The target was a DUF2934 domain-containing protein from Alphaproteobacteria.

Target sequence: MSKVIEDAKQALAHLKAGGYSLGAEWEHAHALCQDHEGEQIHDRIHALCHRIEGDIGNAAYWDRRGNQRSPEIPFEEEAALLEAQL

Starting minibinder sequence: SKAELEAKQLAARIALRTAYDKVIMLKGFAEDAREDGDDEAAEELFEQVKEELERVKELKAEHGALDPDDIELTEFVSKFIEKAEEFIKDFAAN

The predicted pose of the binder on its target:
């Protein structure tokens, strides 16, 4: 399993463990995505991080880099869809 | 207390990484504006890139004081600042 895929799974697991809210788990997930800037799945998870944060402008930027439309669904459902892409 | 220090350290990391992302976003918008021929918007966004980069430097120093053992984040941000300085030089030259 590639480092990109492993870290994406780990980032999503951190977000889930943190209850999709700001905090230490969110920070770990966010940092993993920053380390993999440019990988499509990480850019999409990165956008989710900023949606959780409430920074809609930044979230839209990472959605564009991740080649997706901005989701308008609950965070847990968005995370499940991202996990399915792995 | 230890809990208070850890909370301050977490807040500093979040602020620093968020400022990092804002520089990336502003850089992208400045590049887009220049490609579109909107020189006024490009210049305004370029000034915002420089301002936010100075904020990244300040937050890096604050993080380093609060959490000197976090070498990994400090080095990560240092490399980013170098790349952002190169962008600023290149953007100003063109």

All structures and binding effects were computed, and none was measured.

## Design 1

The mutation I71K, in the binder's helix 3, performed on a par with the starting sequence in silico. It traded a hydrophobic side chain for a positive one, but neither version docked convincingly. The starting sequence remained the baseline.

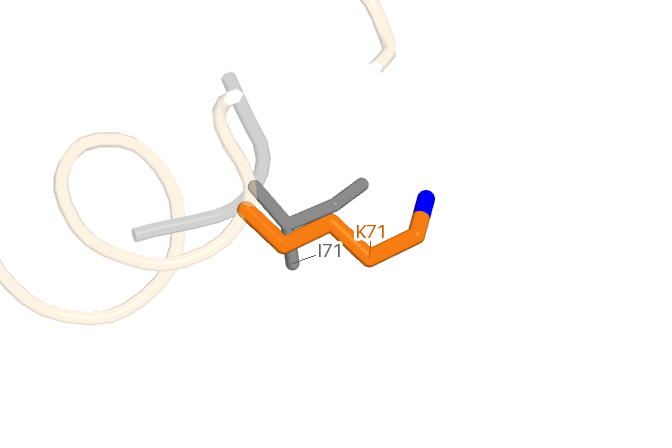
Close-up of I71K, with the old side chain gray and the new one orange; target residues, blue in these views, are too distant to appear. In every panel, a dashed line is a polar contact in that particular model; some don't hold up in repeat predictions, and the text doesn't count them.

## Design 2

Together, I24Q, E72K and E82A outperformed the baseline in silico and were carried forward. The binder now had a credible pose. Q24, in helix 1, hydrogen-bonded to the target's E37 and made a backbone hydrogen bond with its Y61. In helix 3, K72 formed a salt bridge with target D35, while A82 made no lasting contact.

An amide offers hydrogen bonds that isoleucine's side chain cannot, and lysine complements an aspartate that glutamate would repel. Either change could have helped, but no mutation was tested alone.

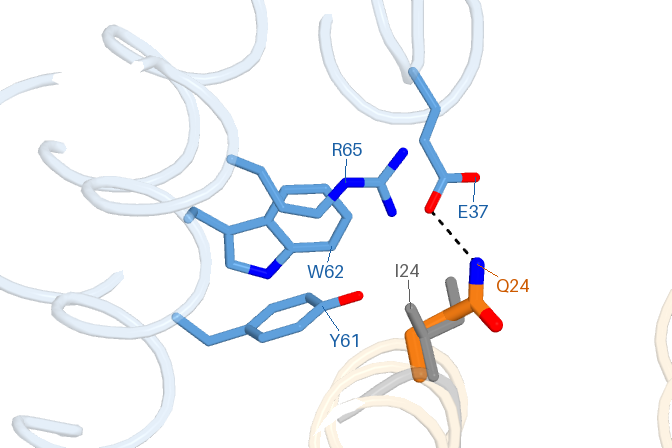
I24Q with target residues E37, Y61, W62 and R65.

## Design 3

The combination of K22R, M25F and K72M underperformed in silico and was dropped. No reliable pose remained. In the baseline, K22 had grazed the target's N58, M25 had packed against its G57, N58 and Y61, and K72 had paired with its D35. Methionine could not keep that salt bridge, and the bulkier side chains in helix 1 may have fitted poorly, though the effects could not be separated.

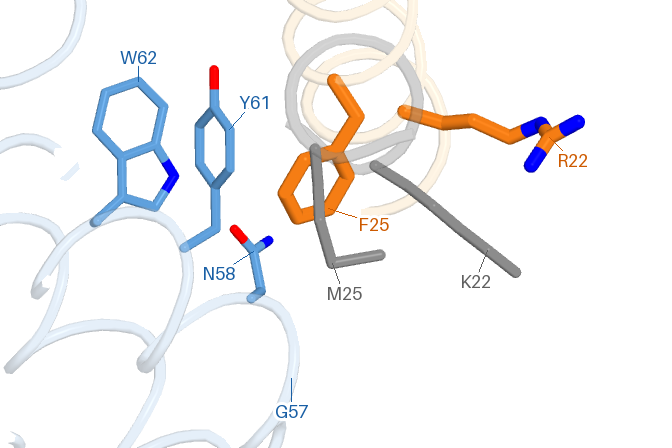
M25F and K22R with target residues G57, N58, Y61 and W62.

## Design 4

K22T, in helix 1, outperformed the baseline by a wide margin in silico. Where the long lysine had only brushed the target's N58, threonine hydrogen-bonded to it. A short side chain probably held its polar group at a better distance from the asparagine, with less flexibility to lose on binding. This became the baseline.

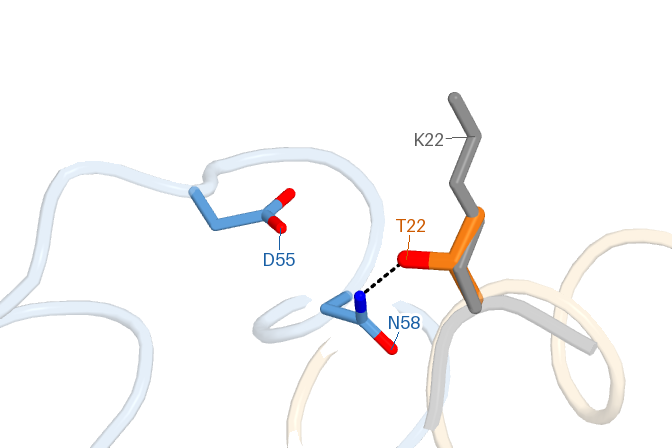
K22T with target residues D55 and N58.

## Design 5

With R17L in helix 1, the binder underperformed badly in silico. Arginine had formed a salt bridge with the target's E27, packed against A31 and Q34, and hydrogen-bonded to Q34. Leucine kept only the packing and a backbone hydrogen bond with Q34.

Nearby, the binder's Y20 gained packing on target E37, but its D21 lost packing on target W62 and sat close to the like charge of E37. Arginine's charge and reach seemed to hold this stretch of helix in position, and R17 was retained.

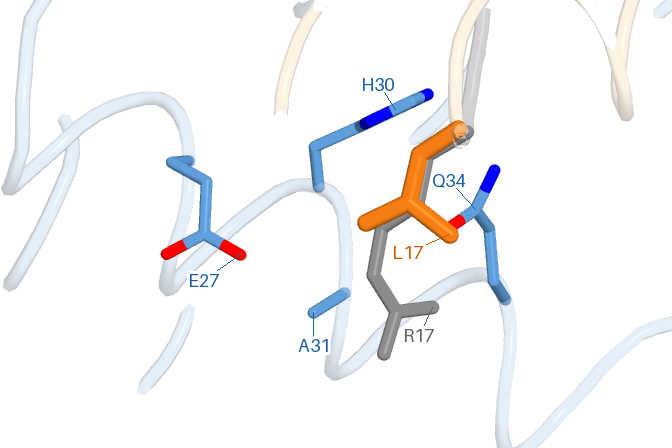
R17L with target residues E27, H30, A31 and Q34.

## Design 6

D21Q, also in helix 1, heavily underperformed the baseline in silico. The aspartate had hydrogen-bonded to the target's H30, Q34, H46 and H50 and packed against H50 and W62. With glutamine, the binder no longer docked reliably. This histidine-rich pocket appeared to need a compact, negatively charged acceptor, whereas glutamine is longer and neutral. D21 stayed.

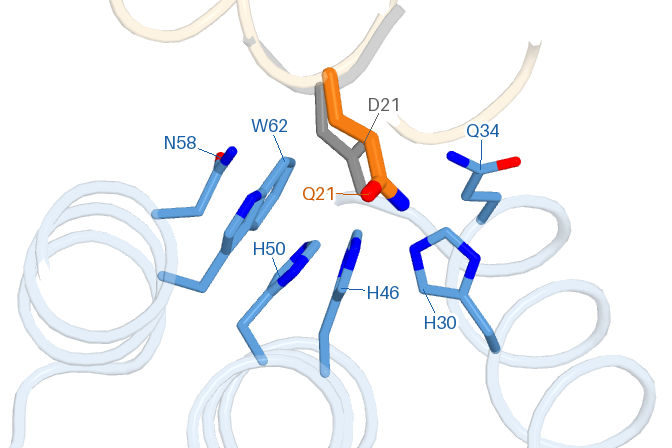
D21Q laid onto the earlier design's pose, with target residues H30, Q34, H46, H50, N58 and W62.

## Design 7

The helix 1 mutation T18V outperformed the baseline in silico and was adopted. Threonine had only skimmed the target's W26, H30, E53, D55 and N58, whereas valine packed against E53. The two side chains have nearly the same shape, with a methyl replacing the hydroxyl. That swap probably avoided burying a polar group that had no target partner, and suited the aliphatic part of the glutamate.

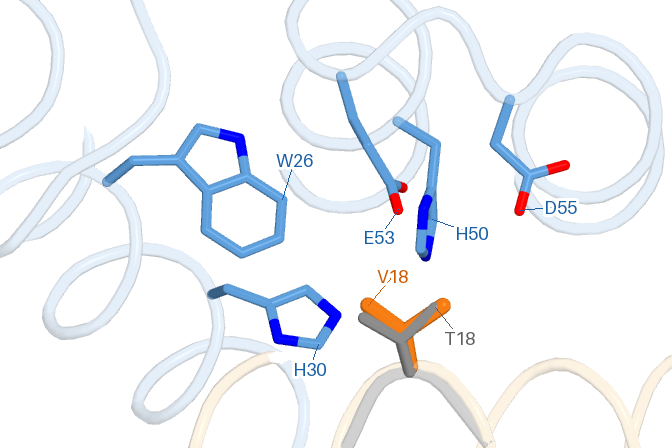
T18V with target residues W26, H30, H50, E53 and D55.

## Design 8

In silico, A15S was level with the baseline and was not kept. Although position 15 lay in helix 1, neither alanine nor serine touched the target consistently, so the added hydroxyl had no evident role in binding.

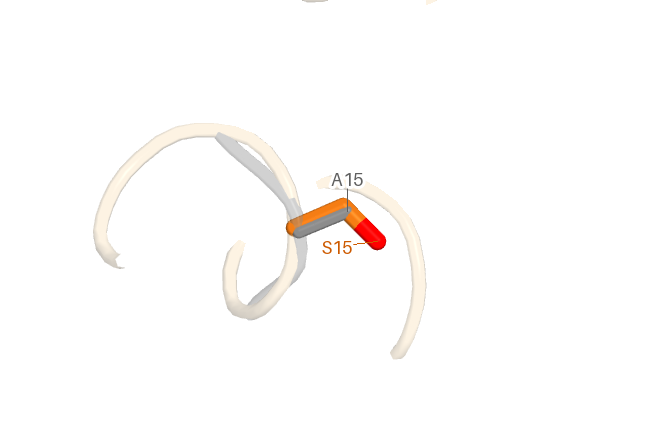
A15S, with no target residue near enough to draw.

## Design 9

Combining R17N, D21S and M25L gave a design that severely underperformed in silico and was discarded. It had no dependable pose. The mutations replaced the arginine paired with target E27, the aspartate among the target's histidines, and the methionine lying against target G57, N58 and Y61. Losing the charged side chains was a plausible cause, given designs 5 and 6, but the cost of M25L itself remained unknown.

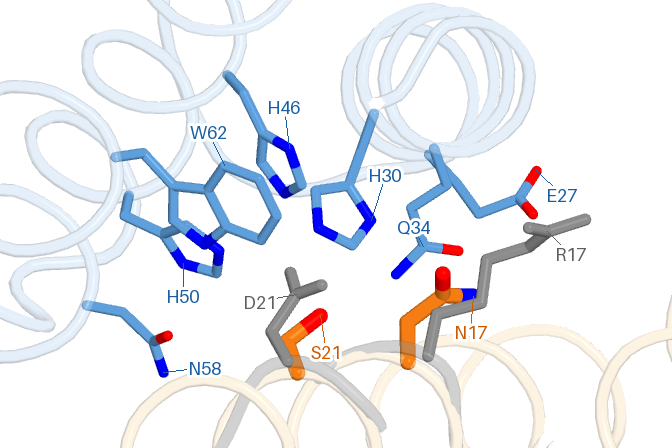
R17N and D21S laid onto the earlier design's pose, with target residues E27, H30, Q34, H46, H50, N58 and W62.

## Design 10

E35D, E58A and F87W together matched the baseline in silico. These binder positions, in helices 1, 2 and 3 respectively, had no persistent target contact before or after. The baseline was unchanged.

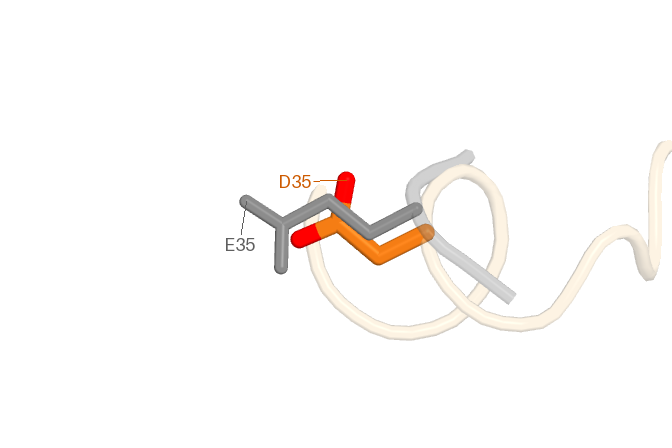
E35D, with no target residue in range.

## Design 11

On its own, F87W also tied with the baseline in silico and was left out. The larger aromatic side chain in helix 3, like the phenylalanine, had no steady partner on the target.

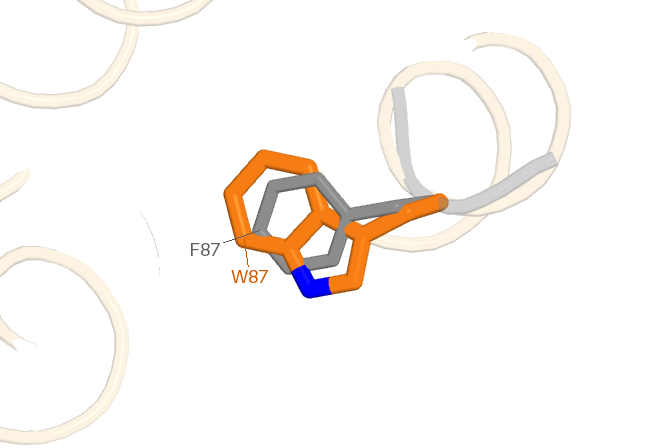
F87W, with no target residue close enough to show.

## Design 12

Introducing F80K in helix 3 made the binder underperform in silico. Phenylalanine had made no regular target contact, while lysine formed a salt bridge with the target's E37, and the binder's F76 began packing on target Q34. However, the binder's Y20 lost both its packing on Q34 and its hydrogen bond to E37.

Lysine may have competed with Y20 for E37, or removing the aromatic ring may have disturbed the packing between the binder's helices. The new salt bridge apparently did not compensate, and F80 was retained.

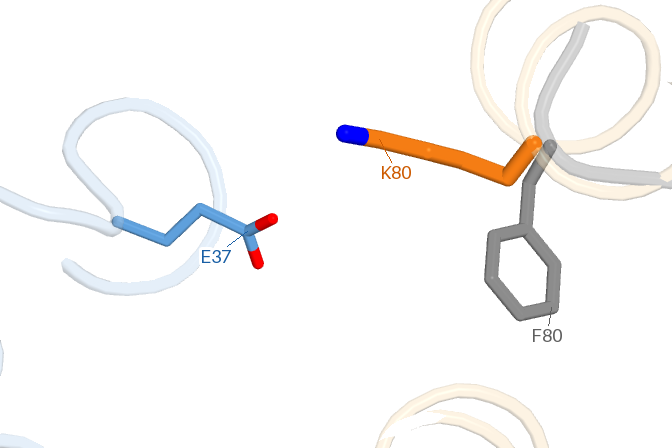
F80K with target residue E37.

## Design 13

K27G, in helix 1, neither outperformed nor underperformed the baseline in silico. Neither residue engaged the target steadily. The binder's Q24 lost its backbone hydrogen bond with target Y61, which suggested that this bond was dispensable here. The mutation was not adopted.

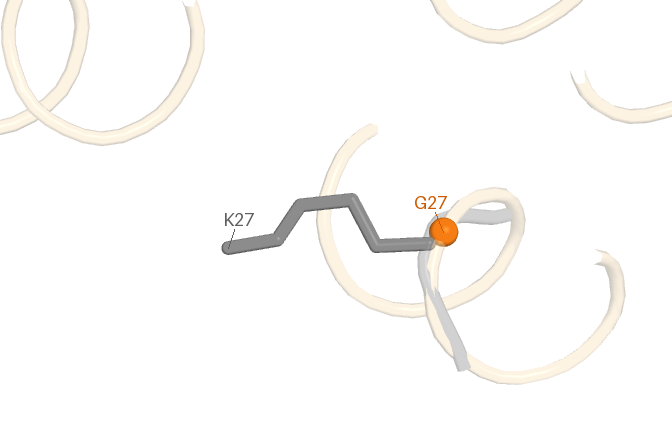
K27G, with no target residue within drawing distance.

## Design 14

The baseline and E43D performed comparably in silico, so E43 stayed. The mutation shortened an acidic side chain in helix 2 that made no sustained target contact at either length.

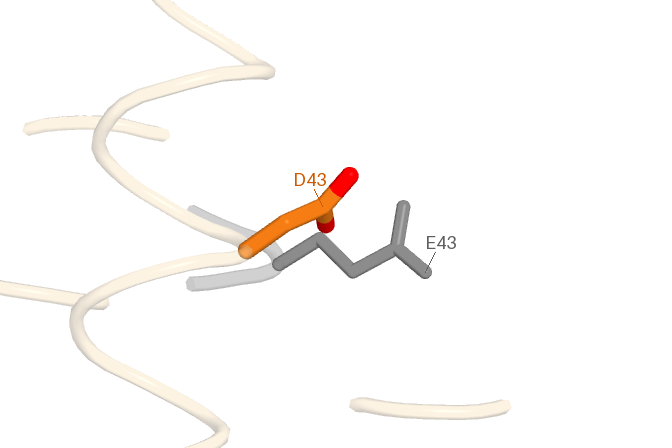
E43D, with no target residue nearby.

## Design 15

E44K made no appreciable difference in silico and was set aside. This helix 2 position lay outside the interface with either residue, which probably explained why even a charge reversal was tolerated.

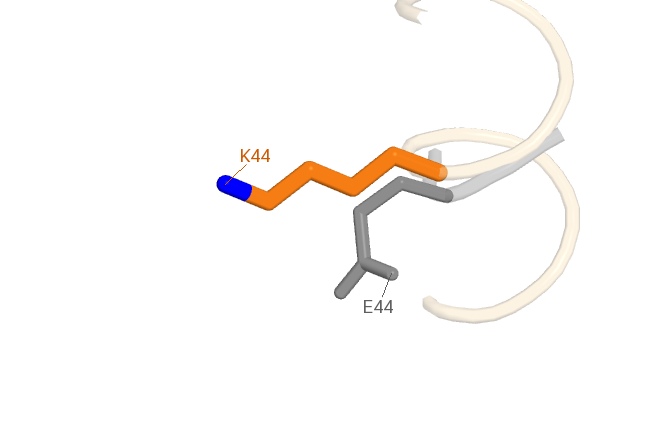
E44K, with no target residue close enough to appear.

## Design 16

A design carrying A7E, E35D and E58A came out even with the baseline in silico. Positions 7 and 35 in helix 1 and 58 in helix 2 formed no stable target contacts with the old or new side chains. None of the mutations was carried forward.

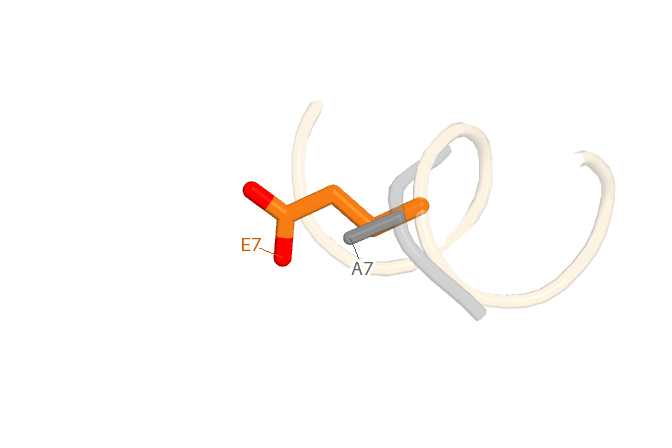
A7E, with no target residue near enough to include.

## Design 17

T22K, F80K and E86Q jointly underperformed in silico by a large margin and were rejected. Back at position 22, lysine merely grazed the target's N58, giving up threonine's hydrogen bond. K80 again paired with target E37, and Q86, like E86, made no lasting contact. As in design 12, the binder's F76 packed on target Q34 while Y20 lost its hold on Q34 and E37. Its D21 also stopped packing on target W62.

Designs 4 and 12 suggested that both lysines contributed to the decline, while E86Q was never tested alone.

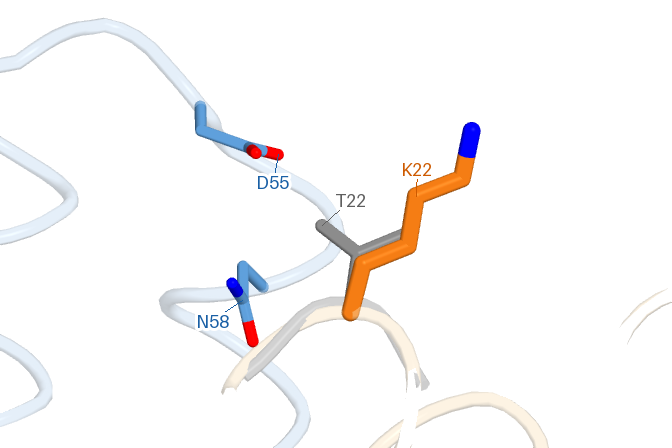
T22K with target residues D55 and N58.

## Final design

Design 7 was the best overall. It carried T18V, K22T, I24Q, E72K and E82A, and far outperformed the starting sequence in silico, with a confidently predicted interface.

Final sequence: SKAELEAKQLAARIALRVAYDTVQMLKGFAEDAREDGDDEAAEELFEQVKEELERVKELKAEHGALDPDDIKLTEFVSKFIAKAEEFIKDFAAN

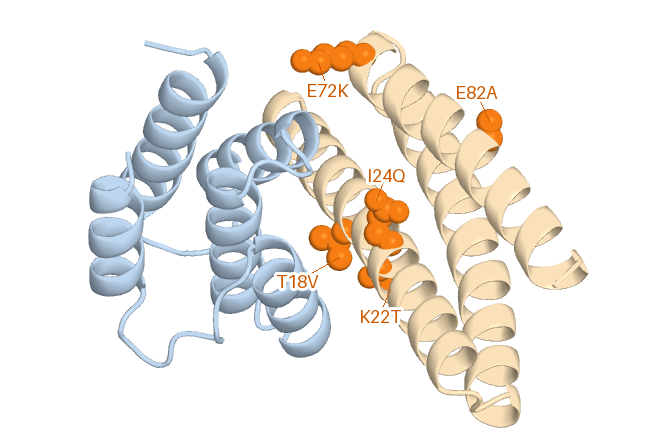
The final complex, with the target pale blue, the binder pale orange and side chains that differ from the start as orange spheres.

## What the predictions favored

The predictions favored an interface carried mainly by the binder's helix 1. At its center were a short carboxylate at 21, facing the target's H30, Q34, H46 and H50, and a long, positive arginine at 17, reaching target E27 and Q34. Beside them, the preferred side chains were small: a hydrophobic valine at 18 against target E53, and a hydrogen-bonding threonine at 22 for target N58.

Other binder residues supported this core, though none was mutated alone. L10 packed on the target's G23, A24 and E27, I14 on its W26 and E27, and M25 on its G57, N58 and Y61. Y20 and Q24 hydrogen-bonded to target E37. Complementary charges paired the binder's R13, D32 and K72 with the target's E27, R64 and D35, respectively.

The predictions argued against neutral replacements at 17 or 21, a long basic side chain at 22, and lysine at 80, whose salt bridge came at the expense of Y20's contacts. Mutations at 7, 15, 27, 35, 43, 44, 58 and 87, none in steady contact with the target, offered no predicted gain.